Student: What is the target, and where does the binder sit on it?

Tutor: It is a ClpX-type ZB domain-containing protein, possibly just one domain of it. The site is mostly loops, with a cysteine-rich patch and several aromatic side chains.

Student: Here is the target: MKTNNEEGCGLCNATWGEYHRDIEGEDMFFCCNICADIFQNMVEEVKKRTGWNTIDRVELHGNYSSGRECTAYSGSNQFKYYFRTYGDGRMMKFEER

And the starting design, a 64-residue minibinder: NLILLINAYKKLRKLIIKYRKKGLSEEEIILEILDIVHSGKEDLPKVKVETIIEMIKIINKELN

Co-folded model of the target and the binder:
């Protein structure tokens, strides 16, 4: 899966760390396992709400404390949302936009 | 490394005291510190993020 975080971690764009995870069939870089867990939980929630089989790209803006405003893409389809998690990665809030 | 853990503890304790004075809950403190860690702007010792979260919980319990 592609993101607007092109320089580093798929969730936060941090360039340090050494964690990798398979997300949607693609090996993605994350700075830590917590960011990877959160990203995976977010992807699963988007697929659940949209019924999409695949997600091509996600654009993310924000951080942990404020939450993230996002747009997911699948082909020509878009899904805009906001999400925020607890520190352990559980979904605290997920709102369609 | 014990020196890294002691330095992390000292820095986290200062931050946690500051956030507690602002009225933040433990979960809000965890999220704020995760933002700091991931930004790289604070010179926190190179400990795993899971260890940082564990330290936050321990320090908050000590301060209660």
């Amino acid at each position: 899966m592609k993101t607007n975080n092109e320089e580093g971690c798929g969730l936060c764009n941090a360039t340090w760390g050494e964690y990798h995870r398979d997300i949607e069939g693609e090996d993605m870089f994350f700075c830590c396992n917590i960011c990877a867990d959160i990203f995976q939980n977010m992807v699963e929630e988007v697929k659940k709400r949209t019924g999409w089989n695949t997600i091509d790209r996600v654009e993310l803006h924000g951080n942990y404390s404020s939450g993230r405003e996002c747009t997911a893409y699948s082909g020509s389809n878009q899904f805009k949302y906001y999400f925020r998690t607890y520190g352990d990665g559980r979904m605290m809030k997920f709102e369609e936009r | 490394n014990l020196i890294l853990l002691i330095n992390a503890y000292k820095k986290l304790r200062k931050l946690i005291i500051k956030y507690r004075k602002k009225g933040l809950s433990e979960e809000e403190i965890i999220l704020e510190i995760l933002d700091i860690v991931h930004s790289g702007k604070e010179d926190l010792p190179k400990v795993k993020v899971e260890t940082i979260i564990e330290m936050i919980k321990i320090i908050n319990k000590e301060l209660n």

Tutor: Every structure and outcome we discuss is computed, and nothing is measured.

Student: The first mutant is I30T/E54K. Binder I30, in helix 2, grazes target G87, while E54, in helix 3, has no lasting contact. Harmful or helpful?

Tutor: Neither, the predictions suggest, so the start remains the running best. T30 still grazes G87 and K54 makes no steady contact, although binder V49 now meets target W16. Both positions seem peripheral.

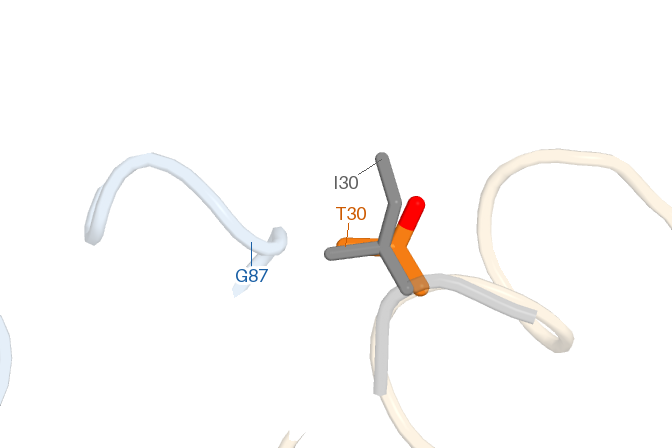
I30T near target G87, with the old side chain gray, the new one orange and target residues blue. Only one of the repeated predictions is pictured each time, with dashes for its possible hydrogen bonds; the discussion ignores those that don't recur across predictions.

Student: Binder P45 lies in a loop, without steady target contact. Is P45W beneficial, detrimental or neutral?

Tutor: Beneficial, by a large predicted margin, and it becomes the running best. W45 packs against target W16, while binder V37 loses that contact and E50 loses its hydrogen bond to target N33. The broad indole probably covers nonpolar surface that proline cannot reach.

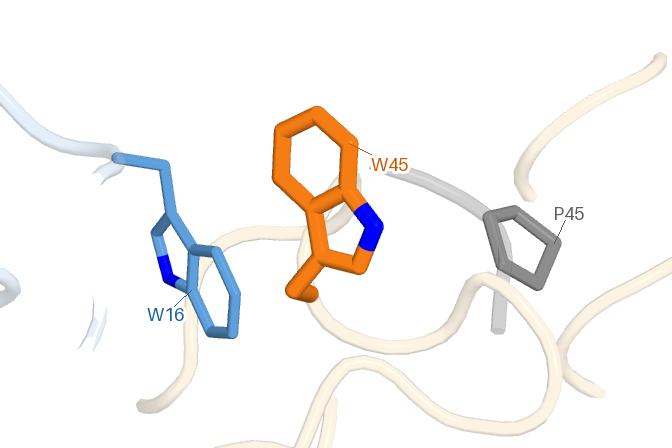
P45W by target W16, with the old binder laid onto the new pose.

Student: Binder H38, in helix 2, rests against target C12, C35 and Y64. Does H38Y favour or disfavour complex formation?

Tutor: It strongly disfavours it in the prediction. Tyrosine keeps those neighbours and adds target W16, C31 and C32, but the larger ring may crowd the cysteine patch. More contact need not mean a better fit.

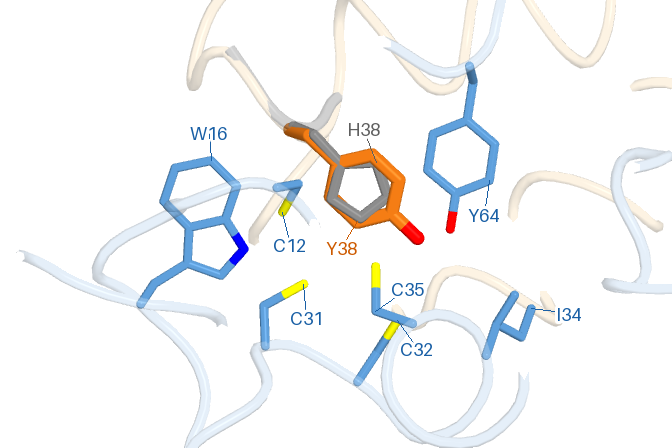
H38Y among target C12, W16, C31, C32, C35 and Y64.

Student: Binder L34, in helix 2, leans on target Y64. Does L34K undermine the running best?

Tutor: Yes, predicted binding weakens. Lysine retains Y64 and reaches target G87, hydrogen-bonding to its backbone, but that probably fails to repay the cost of partly burying a charge.

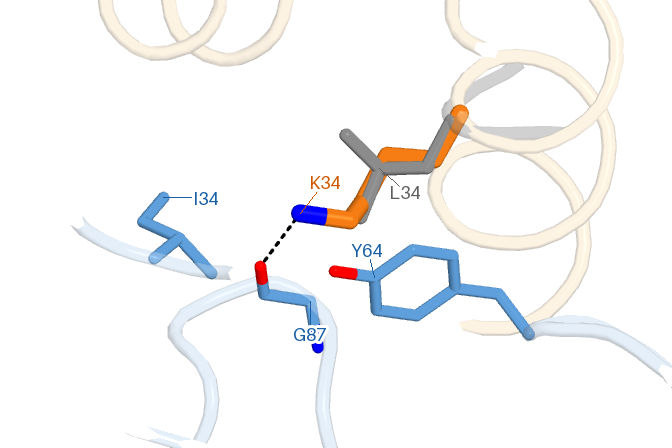
L34K beside target I34, Y64 and G87.

Student: Binder L31, also in helix 2, touches target Y64 and S65. Does L31R harm or help?

Tutor: It is predicted to harm. Arginine contacts target Y64, R84 and M92, leaving S65. Its positive charge lies close to that of R84, so repulsion is a likely cause.

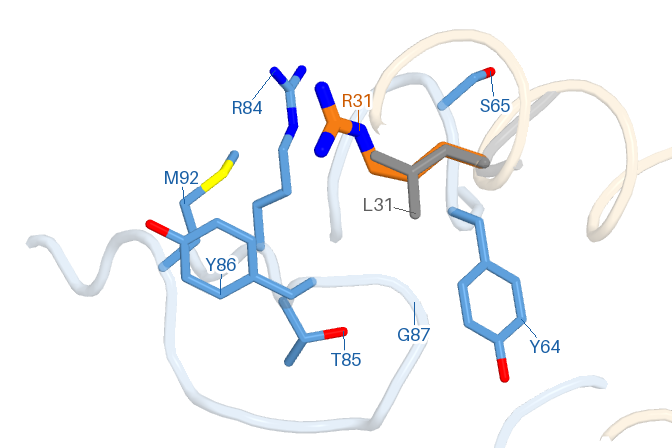
L31R near target Y64, S65, R84 and M92.

Student: Binder G40, in a loop, brushes target W16, and V49, in helix 3, packs against target C32 and I34. Which label suits G40M/V49F?

Tutor: Detrimental, with a large predicted loss. The M40 backbone hydrogen-bonds to W16, which binder H38 now touches too, but F49 loses C32. Phenylalanine may be too bulky, or the loop may need glycine's flexibility; this mutant cannot separate the two.

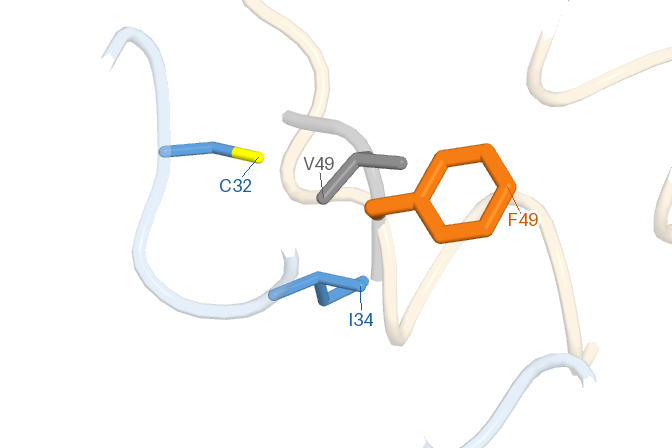
V49F beside target C32 and I34.

Student: Binder E27, in helix 2, lies against target Y86 and hydrogen-bonds to the G87 backbone. Is the complex favoured by E27G?

Tutor: It is computed to be disfavoured. Glycine loses both interactions, though binder H38 picks up target C31. The missing side chain probably matters, and glycine may also loosen the helix.

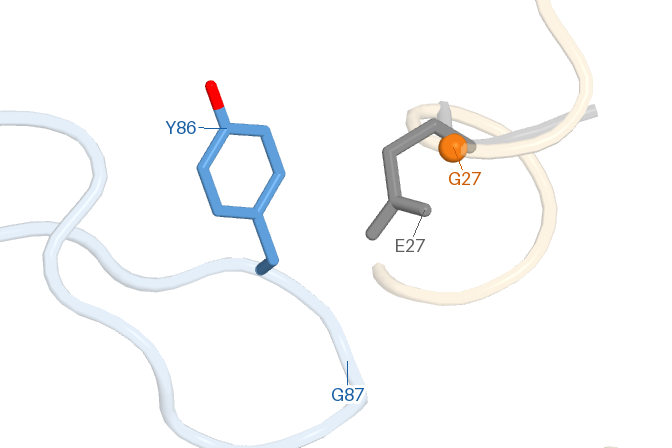
E27G near target Y86 and G87.

Student: Does E27D, shortening that same side chain, undermine the running best?

Tutor: No, it is predicted to keep pace, so E27 stays. Aspartate holds Y86 without the G87 hydrogen bond, suggesting that the bond is dispensable.

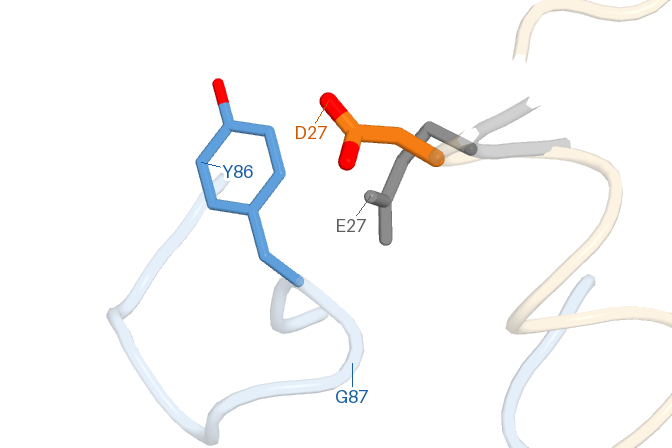
E27D alongside target Y86 and G87.

Student: L34I/V49I changes the binder leucine on target Y64 and the valine on target C32 and I34. Harmful or helpful?

Tutor: Helpful, by prediction, and this becomes the running best. Binder I34 keeps Y64 and adds target G87, while I49 retains valine's partners. Binder L31 also gains target Y86, and H38 gains C31. Subtle nonpolar reshaping probably improves the fit, but neither change can take the credit alone.

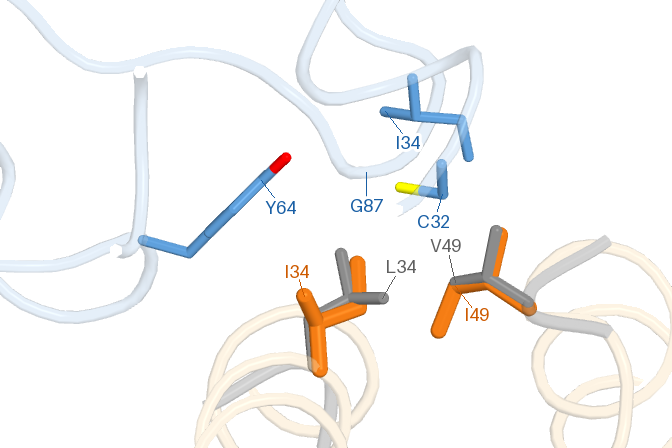
L34I/V49I with target C32, I34, Y64 and G87.

Student: Binder E32, in helix 2, touches target S65. How would you label E32Q?

Tutor: Neutral in the prediction, so it is not kept. Glutamine makes the same contact, which suggests the charge is unimportant here.

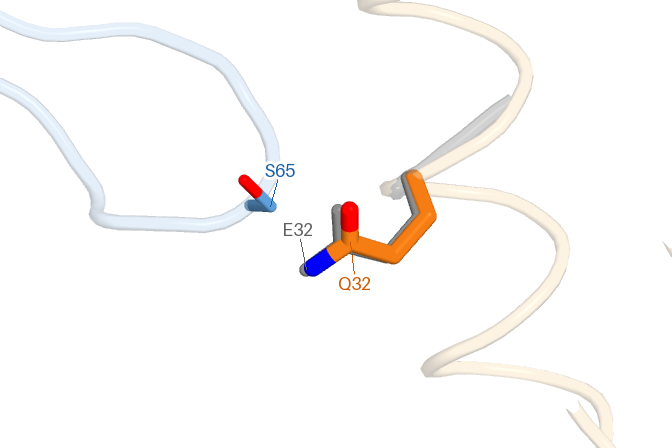
E32Q next to target S65.

Student: Binder L31 now meets target Y64, S65 and Y86, while I53, in helix 3, skims target I34 and G87. Does L31F/I53V favour or disfavour the complex?

Tutor: It heavily disfavours the modelled complex, and no reliable placement emerges. A rigid ring may not fit where leucine does, but I53V could contribute.

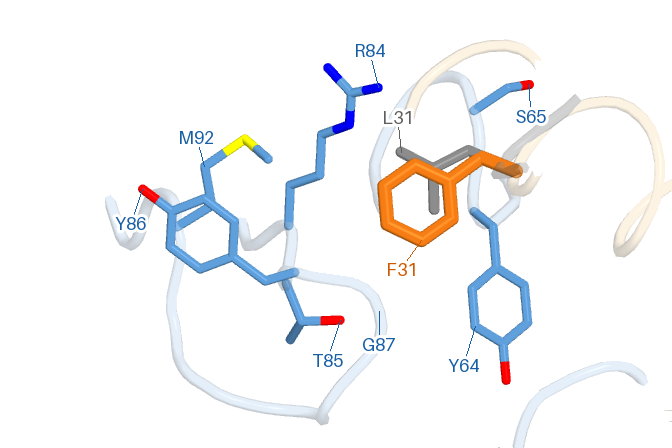
L31F near target Y64, S65, R84 and Y86.

Student: Binder D35, in helix 2, packs against target N63 and Y64, hydrogen-bonding to the backbones of Y64 and S65 and to the serine side chain. Does D35N undermine the running best?

Tutor: Yes, severely, according to the prediction. Asparagine hydrogen-bonds to N63, S65 and the Y64 backbone, but loses the S65 backbone. Binder E32 gains a bond to S65, and L31 leaves target Y86. Aspartate's charged oxygens can both accept bonds from backbone NH groups, so replacing one with a donor probably spoils the match.

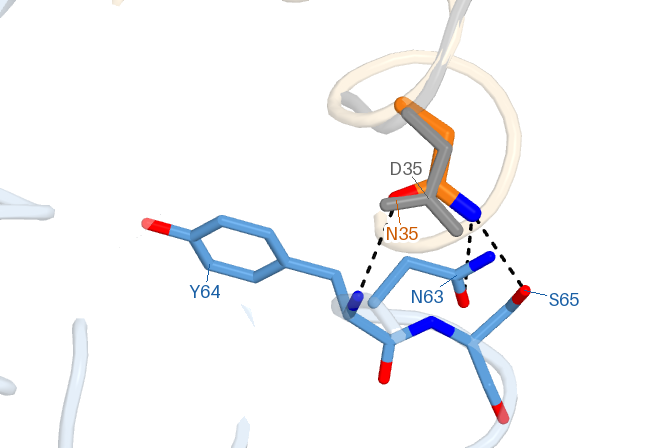
D35N with target N63, Y64 and S65.

Student: L31Y/D35S replaces both the leucine and the aspartate that face target Y64 and S65. Does it help or harm?

Tutor: The predicted harm is large, and the binder's position becomes uncertain. Serine may be too short for aspartate's bonds, and tyrosine too big, but their effects are entangled.

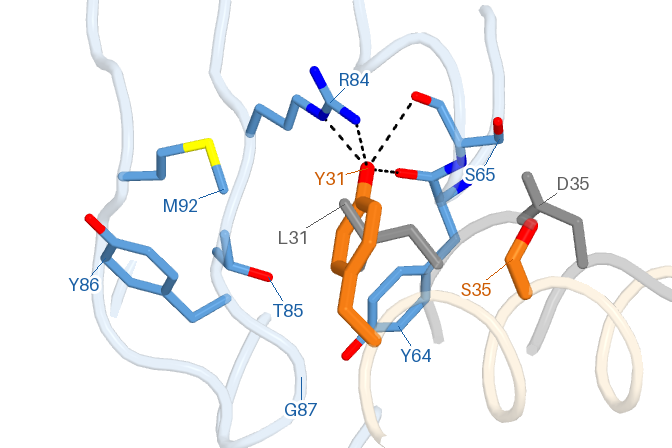
L31Y/D35S around target Y64, S65 and Y86.

Student: Binder I34 sits against target Y64 and G87. Is I34T beneficial, detrimental or neutral?

Tutor: Sharply detrimental, as modelled. Threonine keeps Y64 but loses G87, and binder H38 loses target C31. Together with lysine's result, this suggests the position needs a fully nonpolar side chain.

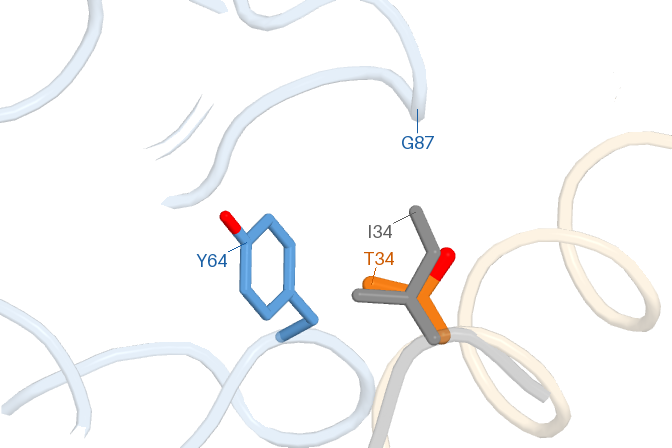
I34T beside target Y64 and G87.

Student: E27H/D35S alters the binder's contacts with target Y86 and G87 and with the N63 to S65 loop. Is complex formation favoured?

Tutor: It is predicted to be strongly disfavoured, with no trustworthy arrangement of the partners. Losing aspartate is the likelier cause, given D35N, though histidine is not tested alone.

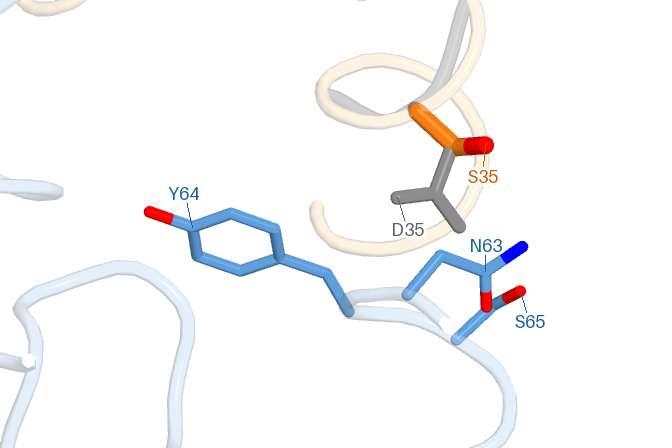
D35S by target N63, Y64 and S65, with the mutant laid onto the earlier design's pose.

Student: D35L puts leucine in place of the aspartate bonded to that loop. Does it undermine the running best?

Tutor: Yes, predicted binding falls steeply, and the model cannot place the binder with confidence. Leucine has a similar shape, but its side chain cannot hydrogen-bond, probably leaving the loop's polar groups unsatisfied.

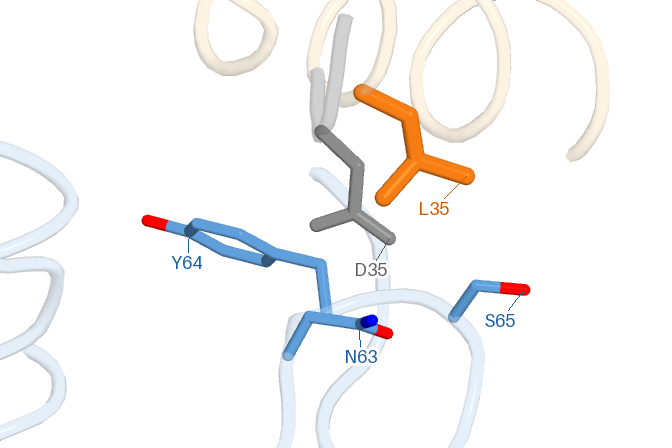
D35L near target N63, Y64 and S65.

Student: D35I/I53Y changes that aspartate along with the binder isoleucine skimming target I34 and G87. Harmful or helpful?

Tutor: Very harmful, the predictions say. I35 touches target Y64 and S65 without hydrogen bonds, while Y53 meets target I34 and bonds to the G87 backbone. Binder E27 trades its G87 bond for a salt bridge with target R90, I30 settles against G87, and L31 leaves Y64 and S65 while gaining G87. This rearrangement seemingly cannot replace aspartate's bonds, though tyrosine's role is unresolved.

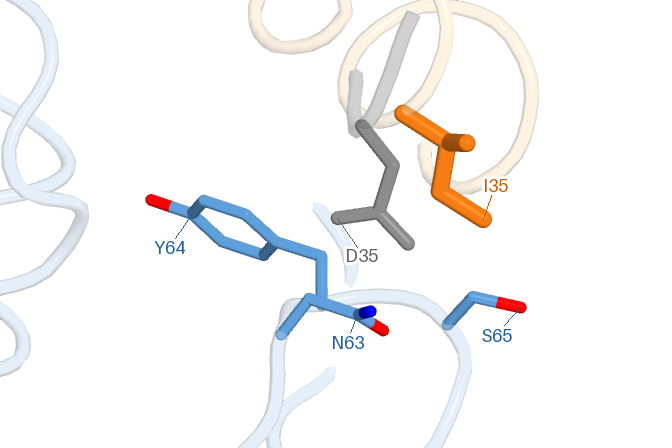
D35I facing target N63, Y64 and S65.

Student: Binder E27 still contacts target Y86 and the G87 backbone. Which label fits E27T?

Tutor: Neutral, as computed, so glutamate remains. Threonine touches Y86 without the hydrogen bond. Comparing glycine, aspartate and threonine, contact with Y86 seems to matter more than charge.

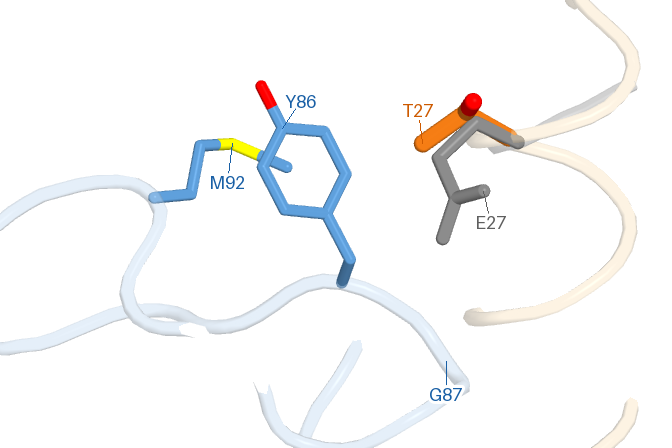
E27T near target Y86, G87 and M92.

Student: Binder H38 now lies against target C12, C31 and Y64. With both new isoleucines present, does H38Y favour or disfavour the complex?

Tutor: It greatly disfavours the predicted complex, this time leaving no dependable binding position. Tyrosine fares poorly in both backgrounds, consistent with limited room beside the cysteines.

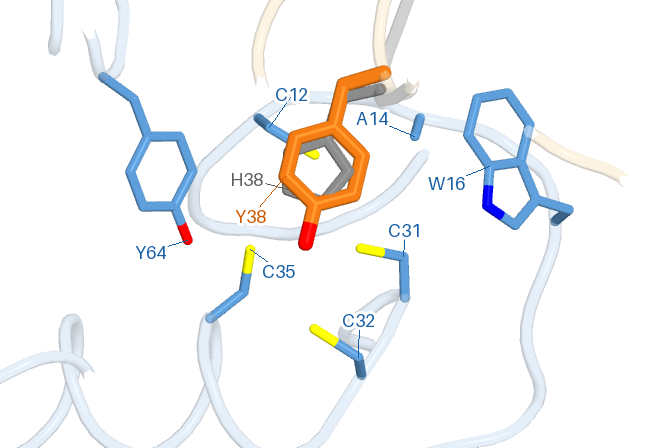
H38Y near target C12, W16, C31, C35 and Y64.

Student: Which design is best overall?

Tutor: The one carrying L34I/P45W/V49I, which has a confidently modelled interface and is predicted to bind far better than the start.

Its sequence is: NLILLINAYKKLRKLIIKYRKKGLSEEEIILEIIDIVHSGKEDLWKVKIETIIEMIKIINKELN

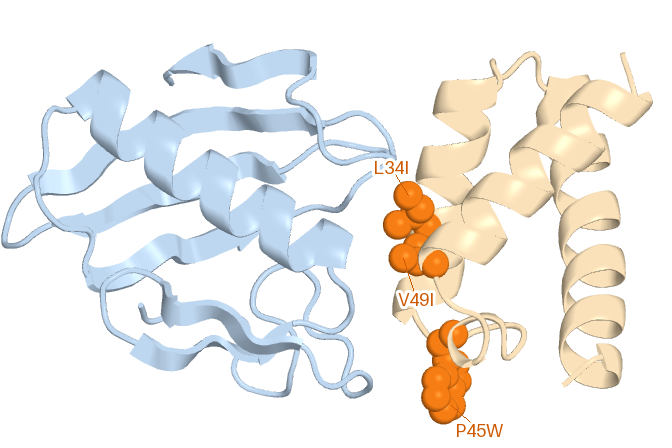
The final complex, with the target pale blue, the binder pale orange and the side chains of L34I/P45W/V49I as orange spheres.

Student: So what does this target want from a binder?

Tutor: Along helix 2, the predictions favour aspartate at 35, hydrogen-bonded to the target's Y64 and S65, and a compact histidine at 38 by the cysteines. They favour aliphatic side chains nearby, with leucine at 31 and isoleucine at 34 against target Y64. Beyond that helix, tryptophan at 45 against target W16 brings the largest gain, and isoleucine at 49, adopted together with the one at 34, covers target C32 and I34. Position 27 needs a side chain that reaches target Y86, while 32 accepts glutamate or glutamine.

They argue against replacing D35, even with asparagine, and against tyrosine at 38, glycine at 27, polar or charged residues at 34, and a positive charge at 31 near target R84. Aromatic rings at 31 and 49 also look risky, although they only appear alongside other changes.